Designing a minibinder for a CoA-binding domain

How can a small protein hold on to a surface that mixes charged side chains with scattered nonpolar patches? Covering the patches is favorable, but taking a charge out of water is costly unless it gains a partner. This is the problem posed by an arginine-rich site on a CoA-binding domain-containing protein from the Terrabacteria group.

Target sequence: MAAYAASPNAVGPTGADNGEMSDNSEALLDRVVRGARTIAVVGASDNPSRPSYEIASYLHDQGFRIFPVNPKLDGLLGLPSYRALADVPERIDIVDVFRTPSATPEIAEQAVAVGAGALWLQLGVINEQAAAIAARGGLDVVMDRCLLVEHRRLAAKES

Starting binder sequence: MRLRFINPELEVLDRLLAEYRAKVGEPVAEDEDDPEAGSPEMMRFDKGFDRFLLERGVVEEIE

Predicted structure:
């Protein structure tokens, strides 16, 4: 019985849900990426050597509305930069984060406070507390993935 | 470089990303020059991964 239904009652490493990392499913990625029009890029930079620059440029070229968020940045790609998520003048579908992992719990709280659709932590940005904050606030969560790569991949599935 | 996926299956991407990380190490998300922005090392990781995907035949270069 338990082996057949196996799974739900097994002692897991944490006993927690089967949550954030395993939730990078095709259905989640499809919903988050295809449903989005507006993207706040937290950790935006005007330095071409930064991944946030290349990825913001790609997404802008793909027709997304981009809201750079970086208090040290005046603007990007001809777009104004914002000091904080709360300053963005539209509802944000994806909060796309290029910050050090230790900064991300506060960013998750801010994303929840503005009613964003999803928190997207880019490659190398891993923080389980930030993921949990966003999930409890009702956001979809993607962690440790590249939005450019996933958008490019999902575009190929449409064809 | 502009790329298009030939094989867009998530399981293939996940396996190849894991293989690539094992080969080259994890991307770094911190940048001492600008703590408010992502690391240049993450850019190098992404460009190397693009080449890796090309070599594995899951993407193709497009004009």
């Amino acid at each position: 019985m338990a082996a057949y239904a196996a799974s739900p009652n097994a002692v897991g490493p944490t006993g927690a849900d089967n949550g954030e990392m395993s939730d990078n499913s095709e259905a989640l990625l499809d919903r988050v990426v295809r449903g989005a029009r507006t993207i706040a890029v937290v950790g935006a930079s005007d330095n071409p050597s930064r991944p946030s620059y290349e990825i913001a440029s790609y997404l802008h070229d793909q027709g997304f509305r981009i809201f750079p968020v970086n208090p040290k940045l005046d603007g990007l790609l001809g777009l104004p930069s914002y000091r904080a998520l709360a300053d963005v003048p539209e509802r944000i579908d994806i909060v796309d984060v290029f910050r050090t992992p230790s900064a991300t719990p506060e960013i998750a709280e801010q994303a929840v406070a503005v009613g964003a659709g999803a928190l997207w932590l880019q490659l190398g940005v891993i923080n389980e507390q930030a993921a949990a904050i966003a999930a409890r606030g009702g956001l979809d969560v993607v962690m440790d993935r590249c939005l450019l790569v996933e958008h490019r991949r999902l575009a190929a599935k449409e064809s | 470089m502009r790329l298009r996926f030939i094989n867009p299956e998530l399981e293939v991407l996940d396996r190849l990303l894991a293989e690539y990380r094992a080969k080259v190490g994890e991307p770094v998300a911190e940048d001492e020059d600008d703590p408010e922005a992502g690391s240049p090392e993450m850019m190098r990781f992404d460009k190397g991964f693009d080449r890796f995907l090309l070599e594995r035949g899951v993407v193709e270069e497009i004009e």

All structures and binding outcomes here come from a structure prediction model, and none is measured. The 63-residue binder meets the target through a strand, two helices and their connecting loops. Each design mutates the parent, meaning the best binder so far, and its mutations are carried forward only if they improve on it.

What happens when leucine 13 goes to asparagine and leucine 17 to tyrosine? In the binder's first helix, Leu13 rests against target Val149 and Arg153, while Leu17 grazes target Leu123.

Result: The design is much less likely to bind, by the model. No reliable pose emerges, so contacts cannot show which mutation is responsible.

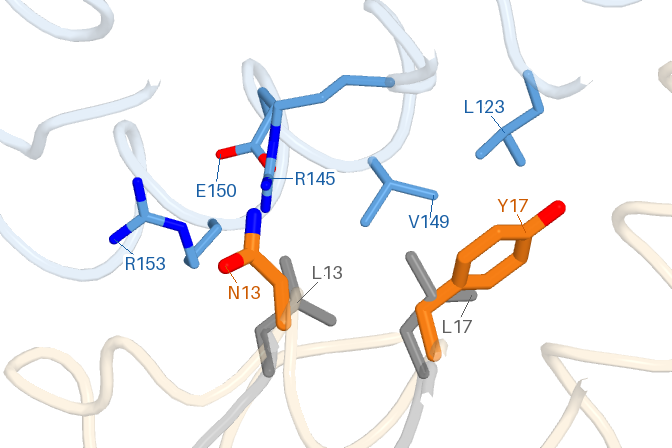
Leucine 13 to asparagine and leucine 17 to tyrosine, overlaid on the parent's pose, with old side chains gray, new ones orange, and target residues including Leu123, Val149 and Arg153 blue. Dashes in these pictures mark polar contacts in a single prediction; the text counts only contacts that most of the models share.

What about leucine 13 to aspartate alone, at the same contact with target Val149 and Arg153?

Result: By the model, binding is far less likely, and the binder cannot be placed with confidence. Despite the nearby arginine, this spot probably needs a nonpolar side chain, which would also fit the asparagine result.

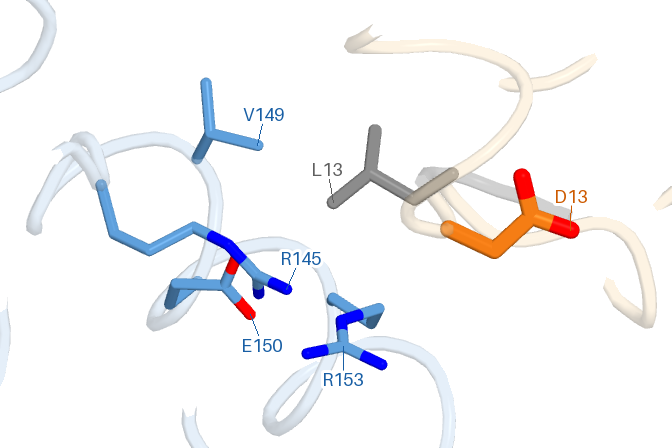
Leucine 13 to aspartate, near target Arg145, Val149, Glu150 and Arg153.

How does proline 8 to alanine fare alongside leucine 17 to tyrosine? The binder's loop residue Pro8 touches target Arg153, Ala156 and Lys157, with a backbone hydrogen bond to Arg153. Leu17 only brushes target Leu123.

Result: The model makes this pair much less likely to bind. Ala8 keeps the hydrogen bond but loses target Ala156, Tyr17 meets target Leu123, and the binder shifts. Either a looser loop or tyrosine's bulk could be the cause.

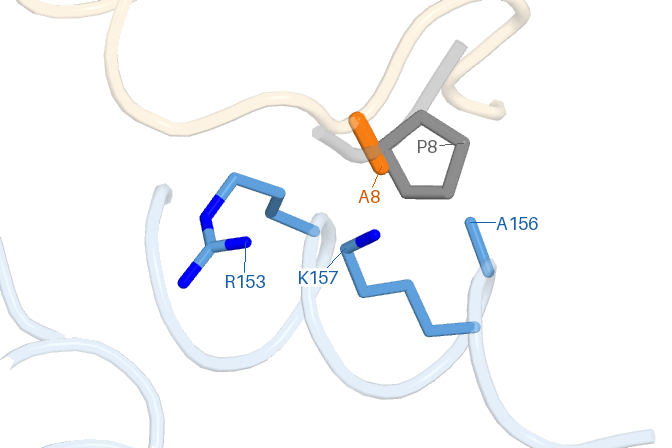
Proline 8 to alanine, beside target Arg153, Ala156 and Lys157.

What follows from aspartate 14 to tryptophan? This first-helix aspartate forms a salt bridge with target Arg145.

Result: Predicted binding becomes far less likely, with no dependable pose. Tryptophan removes a polar partner for the arginine and adds a large ring system, and either might matter.

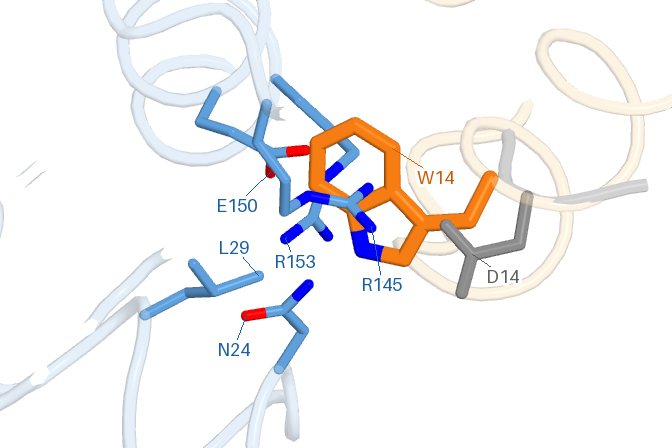
Aspartate 14 to tryptophan, overlaid on the parent's pose near target Asn24, Leu29 and Arg145.

What if proline 8 goes to aspartate and leucine 10 to phenylalanine? Pro8 lies against target Arg153, Ala156 and Lys157, and Leu10, in the first helix, nestles among target Ser25, Glu26, Leu29 and Arg153.

Result: This design is much less likely to bind, according to the model, which finds no convincing placement. A more flexible loop or crowding by the ring are plausible but unseparated causes.

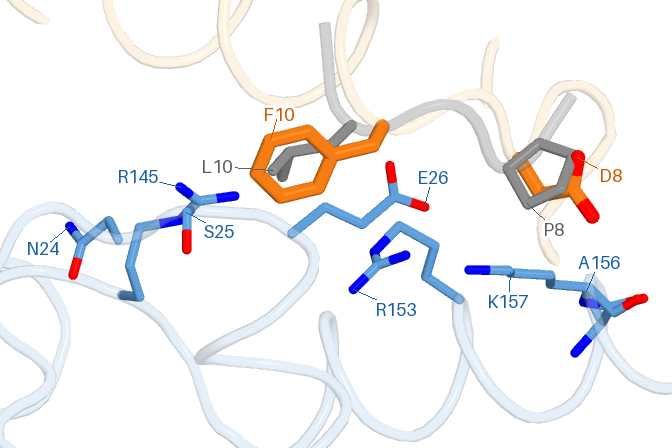
Leucine 10 to phenylalanine and proline 8 to aspartate, near target Ser25, Glu26, Arg153 and Lys157.

What do two loop mutations, glutamate 9 to isoleucine and alanine 37 to valine, do? Glu9 makes a salt bridge with target Lys157, and Ala37 touches target Arg50.

Result: They leave the design far less likely to bind, by the model. Ile9 finds no lasting partner, while Val37 makes a backbone hydrogen bond to target Arg50. Binder Pro8, Leu10 and Leu13 also lose contacts, suggesting that the salt bridge helps seat this segment, though neither mutation is tested alone.

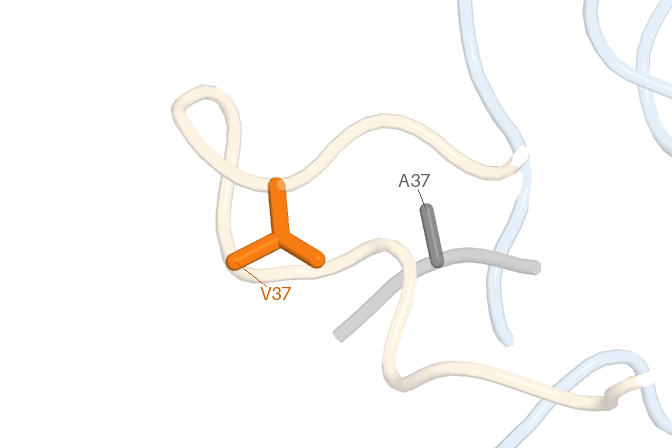
Alanine 37 to valine in close-up.

What is the effect of aspartate 46 to leucine? From the second helix, Asp46 lightly touches target Pro51, Ile55 and Leu123.

Result: The design is more likely to bind, by the model, and becomes the parent. Leu46 skims the same residues plus target Cys146, and binder Met42 takes over Pro27's contact with target Leu123. With so little new packing, the benefit probably comes from removing a charge from nonpolar surroundings.

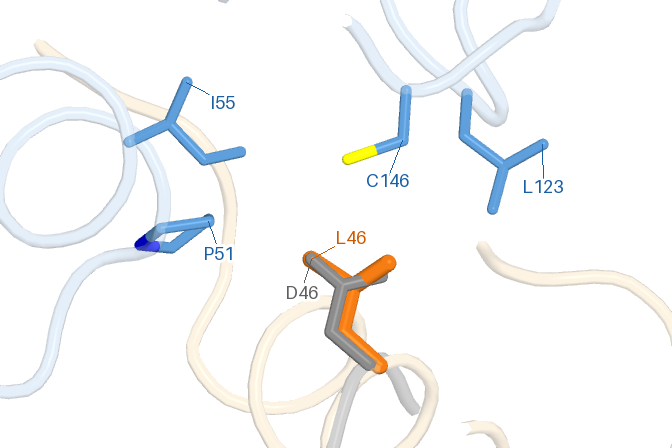
Aspartate 46 to leucine, among target Pro51, Ile55, Leu123 and Cys146.

How does the binder respond to alanine 29 to proline? In the long loop between the helices, Ala29 just reaches target Pro101, Gly124 and Val125.

Result: Binding is more likely in the prediction, so Pro29 joins Leu46 in the parent. Its ring settles against those same residues. The pose adjusts, binder Pro27 regains target Leu123, and binder Glu30 hydrogen-bonds to the backbone of target Ser52. Proline may both fill the patch and stiffen the loop.

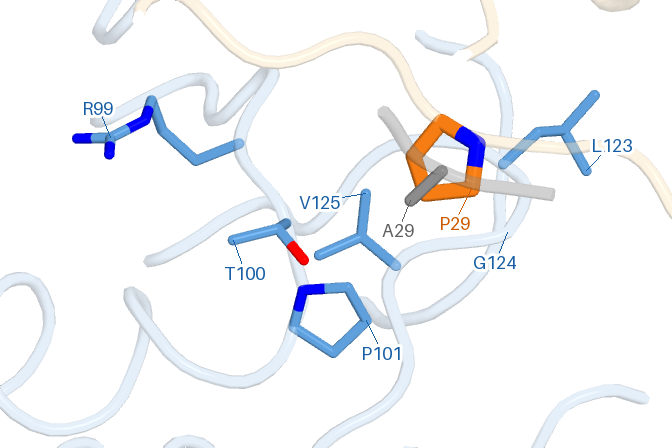
Alanine 29 to proline, near target Pro101, Gly124 and Val125.

What comes of glutamate 32 to glutamine with methionine 42 to phenylalanine? Loop residue Glu32 touches target Asn70 and forms a salt bridge with target Arg99. Met42, in the second helix, contacts target Pro51 and Leu123.

Result: By the model, the design is about as likely to bind as the parent, which stays. Gln32 gives up the salt bridge but adds target Gly43, while Phe42 keeps only target Pro51. Gains and losses may cancel.

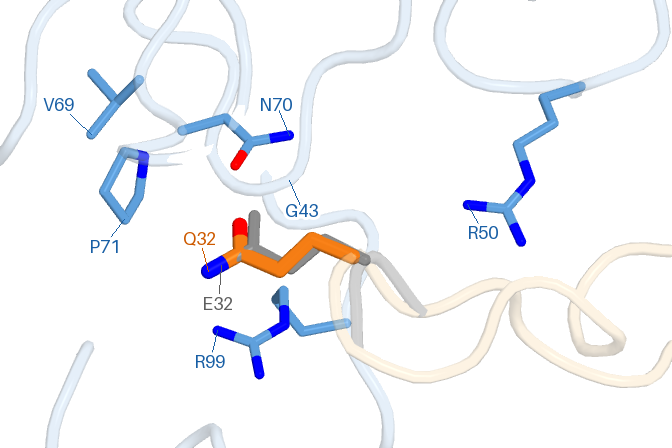
Glutamate 32 to glutamine, near target Gly43, Asn70 and Arg99.

Where does arginine 21 to tyrosine lead? Arg21, in the first helix, pairs its charge with target Asp144.

Result: The model finds binding much less likely. Tyr21 holds no stable contact, and the binder moves, parting its Pro27 from target Leu123 and its Glu30 from target Arg50. The original salt bridge appears to position the helix and the loop beyond it.

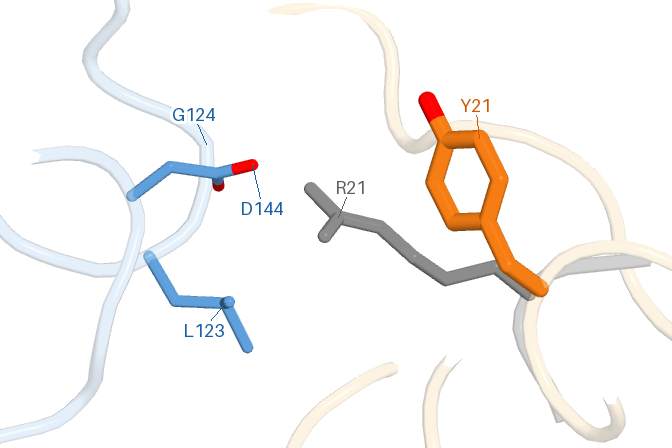
Arginine 21 to tyrosine, near target Leu123, Gly124 and Asp144.

What about phenylalanine 5 to isoleucine plus proline 29 to phenylalanine? Phe5, on the binder's strand, covers target Val149, Arg152 and Arg153, and Pro29 sits on target Pro101, Gly124 and Val125.

Result: This combination is far less likely to bind, by the model. Ile5 loses target Val149, as does binder Leu13 in the altered pose, while Phe29 adds target Thr100. Thinner packing at the strand or a less rigid loop could each contribute.

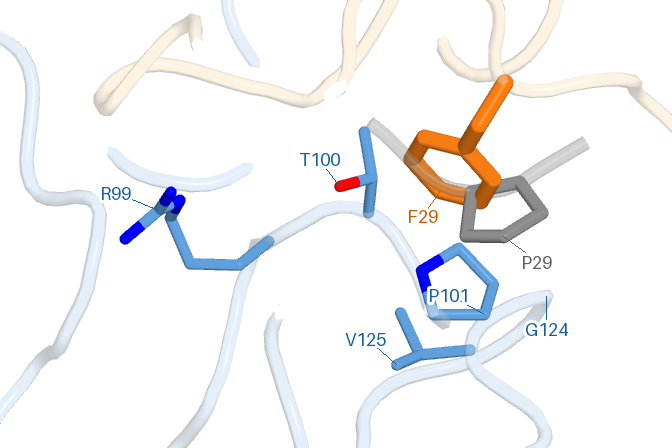
Proline 29 to phenylalanine, near target Thr100, Pro101, Gly124 and Val125.

How do aspartate 31 to proline and aspartate 50 to glutamate compare with the parent? Loop residue Asp31 forms a salt bridge with target Arg99 and a hydrogen bond to the backbone of target Thr100. Asp50, in the second helix, pairs with target Arg152.

Result: Computed binding is much less likely, and the pose changes. Pro31 has no persistent contact. Glu50 keeps its salt bridge but lies near the like charge of target Glu54. Both lost polar bonds and new repulsion may count.

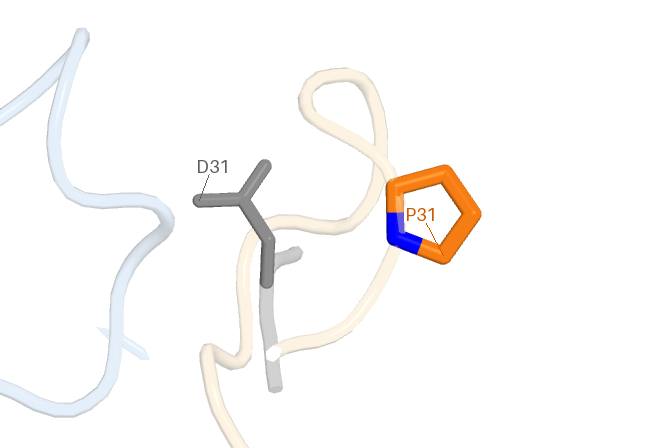
Aspartate 31 to proline in close-up.

What does phenylalanine 45 to methionine do? In the parent, this second-helix ring makes only glancing contact with target Leu123.

Result: It makes the design far less likely to bind, by the model. Met45 does lie against target Leu123, but the binder shifts and its Pro27 and Glu30 lose contacts. A rigid aromatic ring may support the binder's shape in a way that flexible methionine cannot.

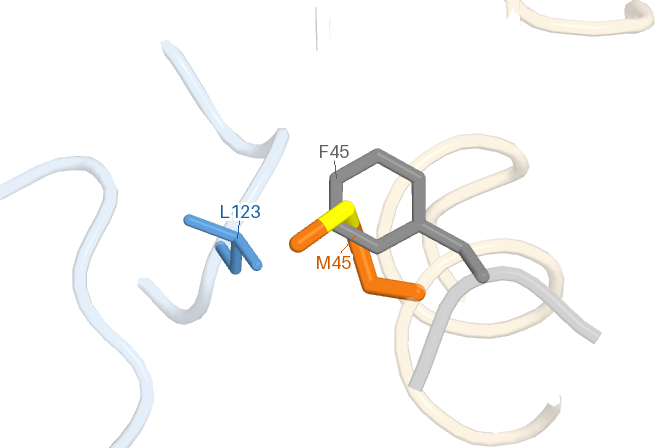
Phenylalanine 45 to methionine, beside target Leu123.

And phenylalanine 45 to alanine together with leucine 46 to glutamate? Phe45 grazes target Leu123, and its neighbor Leu46 now rests on target Pro51.

Result: Binding is much less likely in the model. Both new residues reach target Leu123, and Glu46 hydrogen-bonds to its backbone, but the binder moves and loses salt bridges to target Lys157 and Arg50. The single mutations at these positions suggest that the missing ring and the restored charge could both be costly.

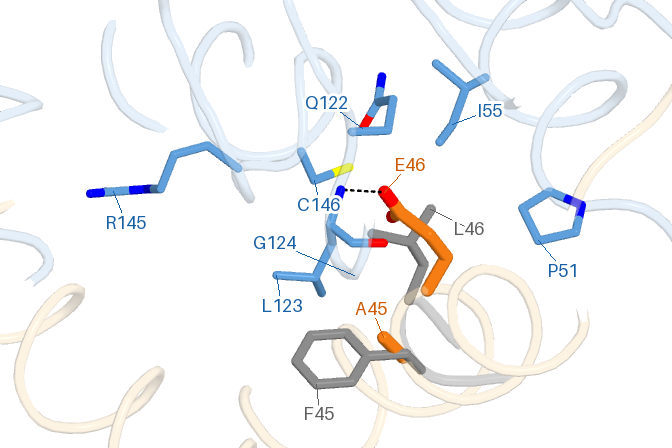
Leucine 46 to glutamate and phenylalanine 45 to alanine, near target Pro51, Ile55, Leu123 and Cys146.

What happens with leucine 10 to isoleucine and glutamate 32 to leucine? Leu10 contacts target Ser25, Glu26, Leu29 and Arg153, while Glu32 touches target Asn70 and pairs with target Arg99.

Result: The design is less likely to bind, by the model. Ile10 loses target Ser25 and Leu29, and Leu32 touches target Gly43 and Arg99 without a salt bridge. Since the design with Gln32 tolerates losing that bridge, the changed shape at position 10 is a reasonable suspect, though it is not isolated.

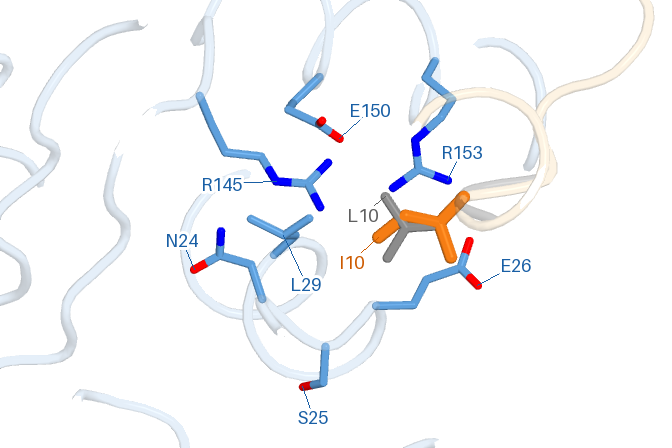
Leucine 10 to isoleucine, near target Ser25, Glu26, Leu29 and Arg153.

How does aspartate 14 to asparagine fare with phenylalanine 45 to tryptophan? Asp14 has its salt bridge with target Arg145, and Phe45 its faint contact with target Leu123.

Result: By the model, this design is more likely to bind, and both mutations are kept. Asn14 hydrogen-bonds to target Arg145, Trp45 and binder Leu17 close around target Leu123, and binder Ser39 bonds to the backbone of target Ser49. The larger ring may improve packing while asparagine preserves a polar link, but neither can be credited alone.

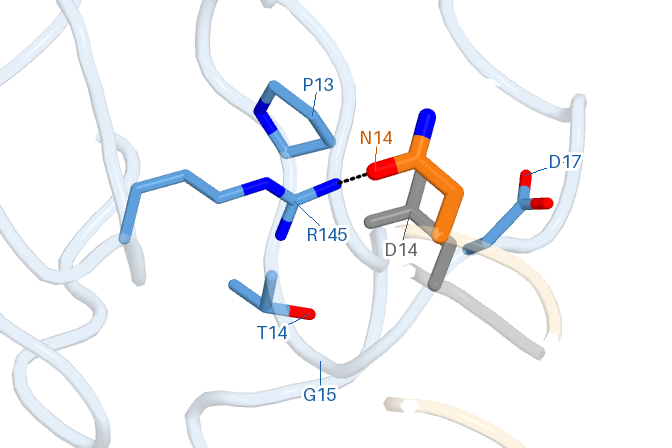
Aspartate 14 to asparagine, near target Pro13, Thr14, Asp17 and Arg145.

This last design is the best overall, predicted to be far more likely to bind than the starting binder. It carries aspartate 14 to asparagine, alanine 29 to proline, phenylalanine 45 to tryptophan and aspartate 46 to leucine.

Final binder sequence: MRLRFINPELEVLNRLLAEYRAKVGEPVPEDEDDPEAGSPEMMRWLKGFDRFLLERGVVEEIE

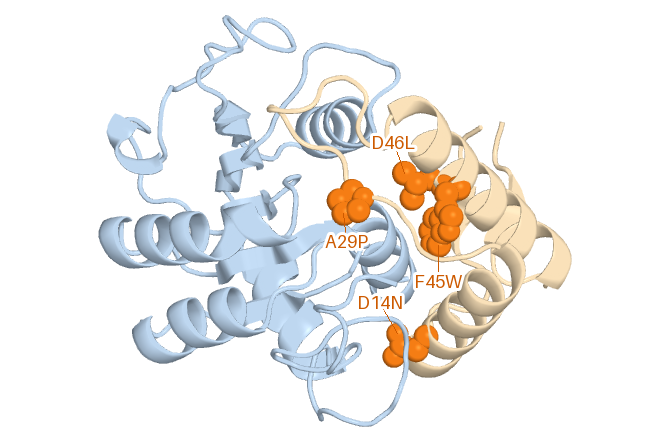
The whole final complex, with the target pale blue, the binder pale orange and the side chains that differ from the start as orange spheres.

For this target, the predictions favor nonpolar packing in two main places. Along the target helix bearing Val149 and Arg153, they favor keeping binder Phe5, Pro8, Leu10 and Leu13. Around target Leu123 and Pro51, they favor a large aromatic residue at binder position 45 and leucine at 46, accompanied by Leu17 and Met42, with Pro29 resting nearby on target Gly124 and Val125.

Polar partners frame these patches in the favored design. Binder Glu9 pairs with target Lys157, binder Arg21 with target Asp144, and a small polar residue at binder position 14 with target Arg145. The binder's acidic loop, from Glu30 to Asp33, complements target Arg50, Lys72 and Arg99.

The predictions disfavor an acid at binder position 13 or 46, tryptophan at 14, tyrosine in place of the charge at 21, and loss of the ring at 45. Tyr17, Pro31 and replacements of Leu10 also merit caution, although they appear only in paired mutations. A new local contact seems to be worth little if the binder gives up its other anchors to make it.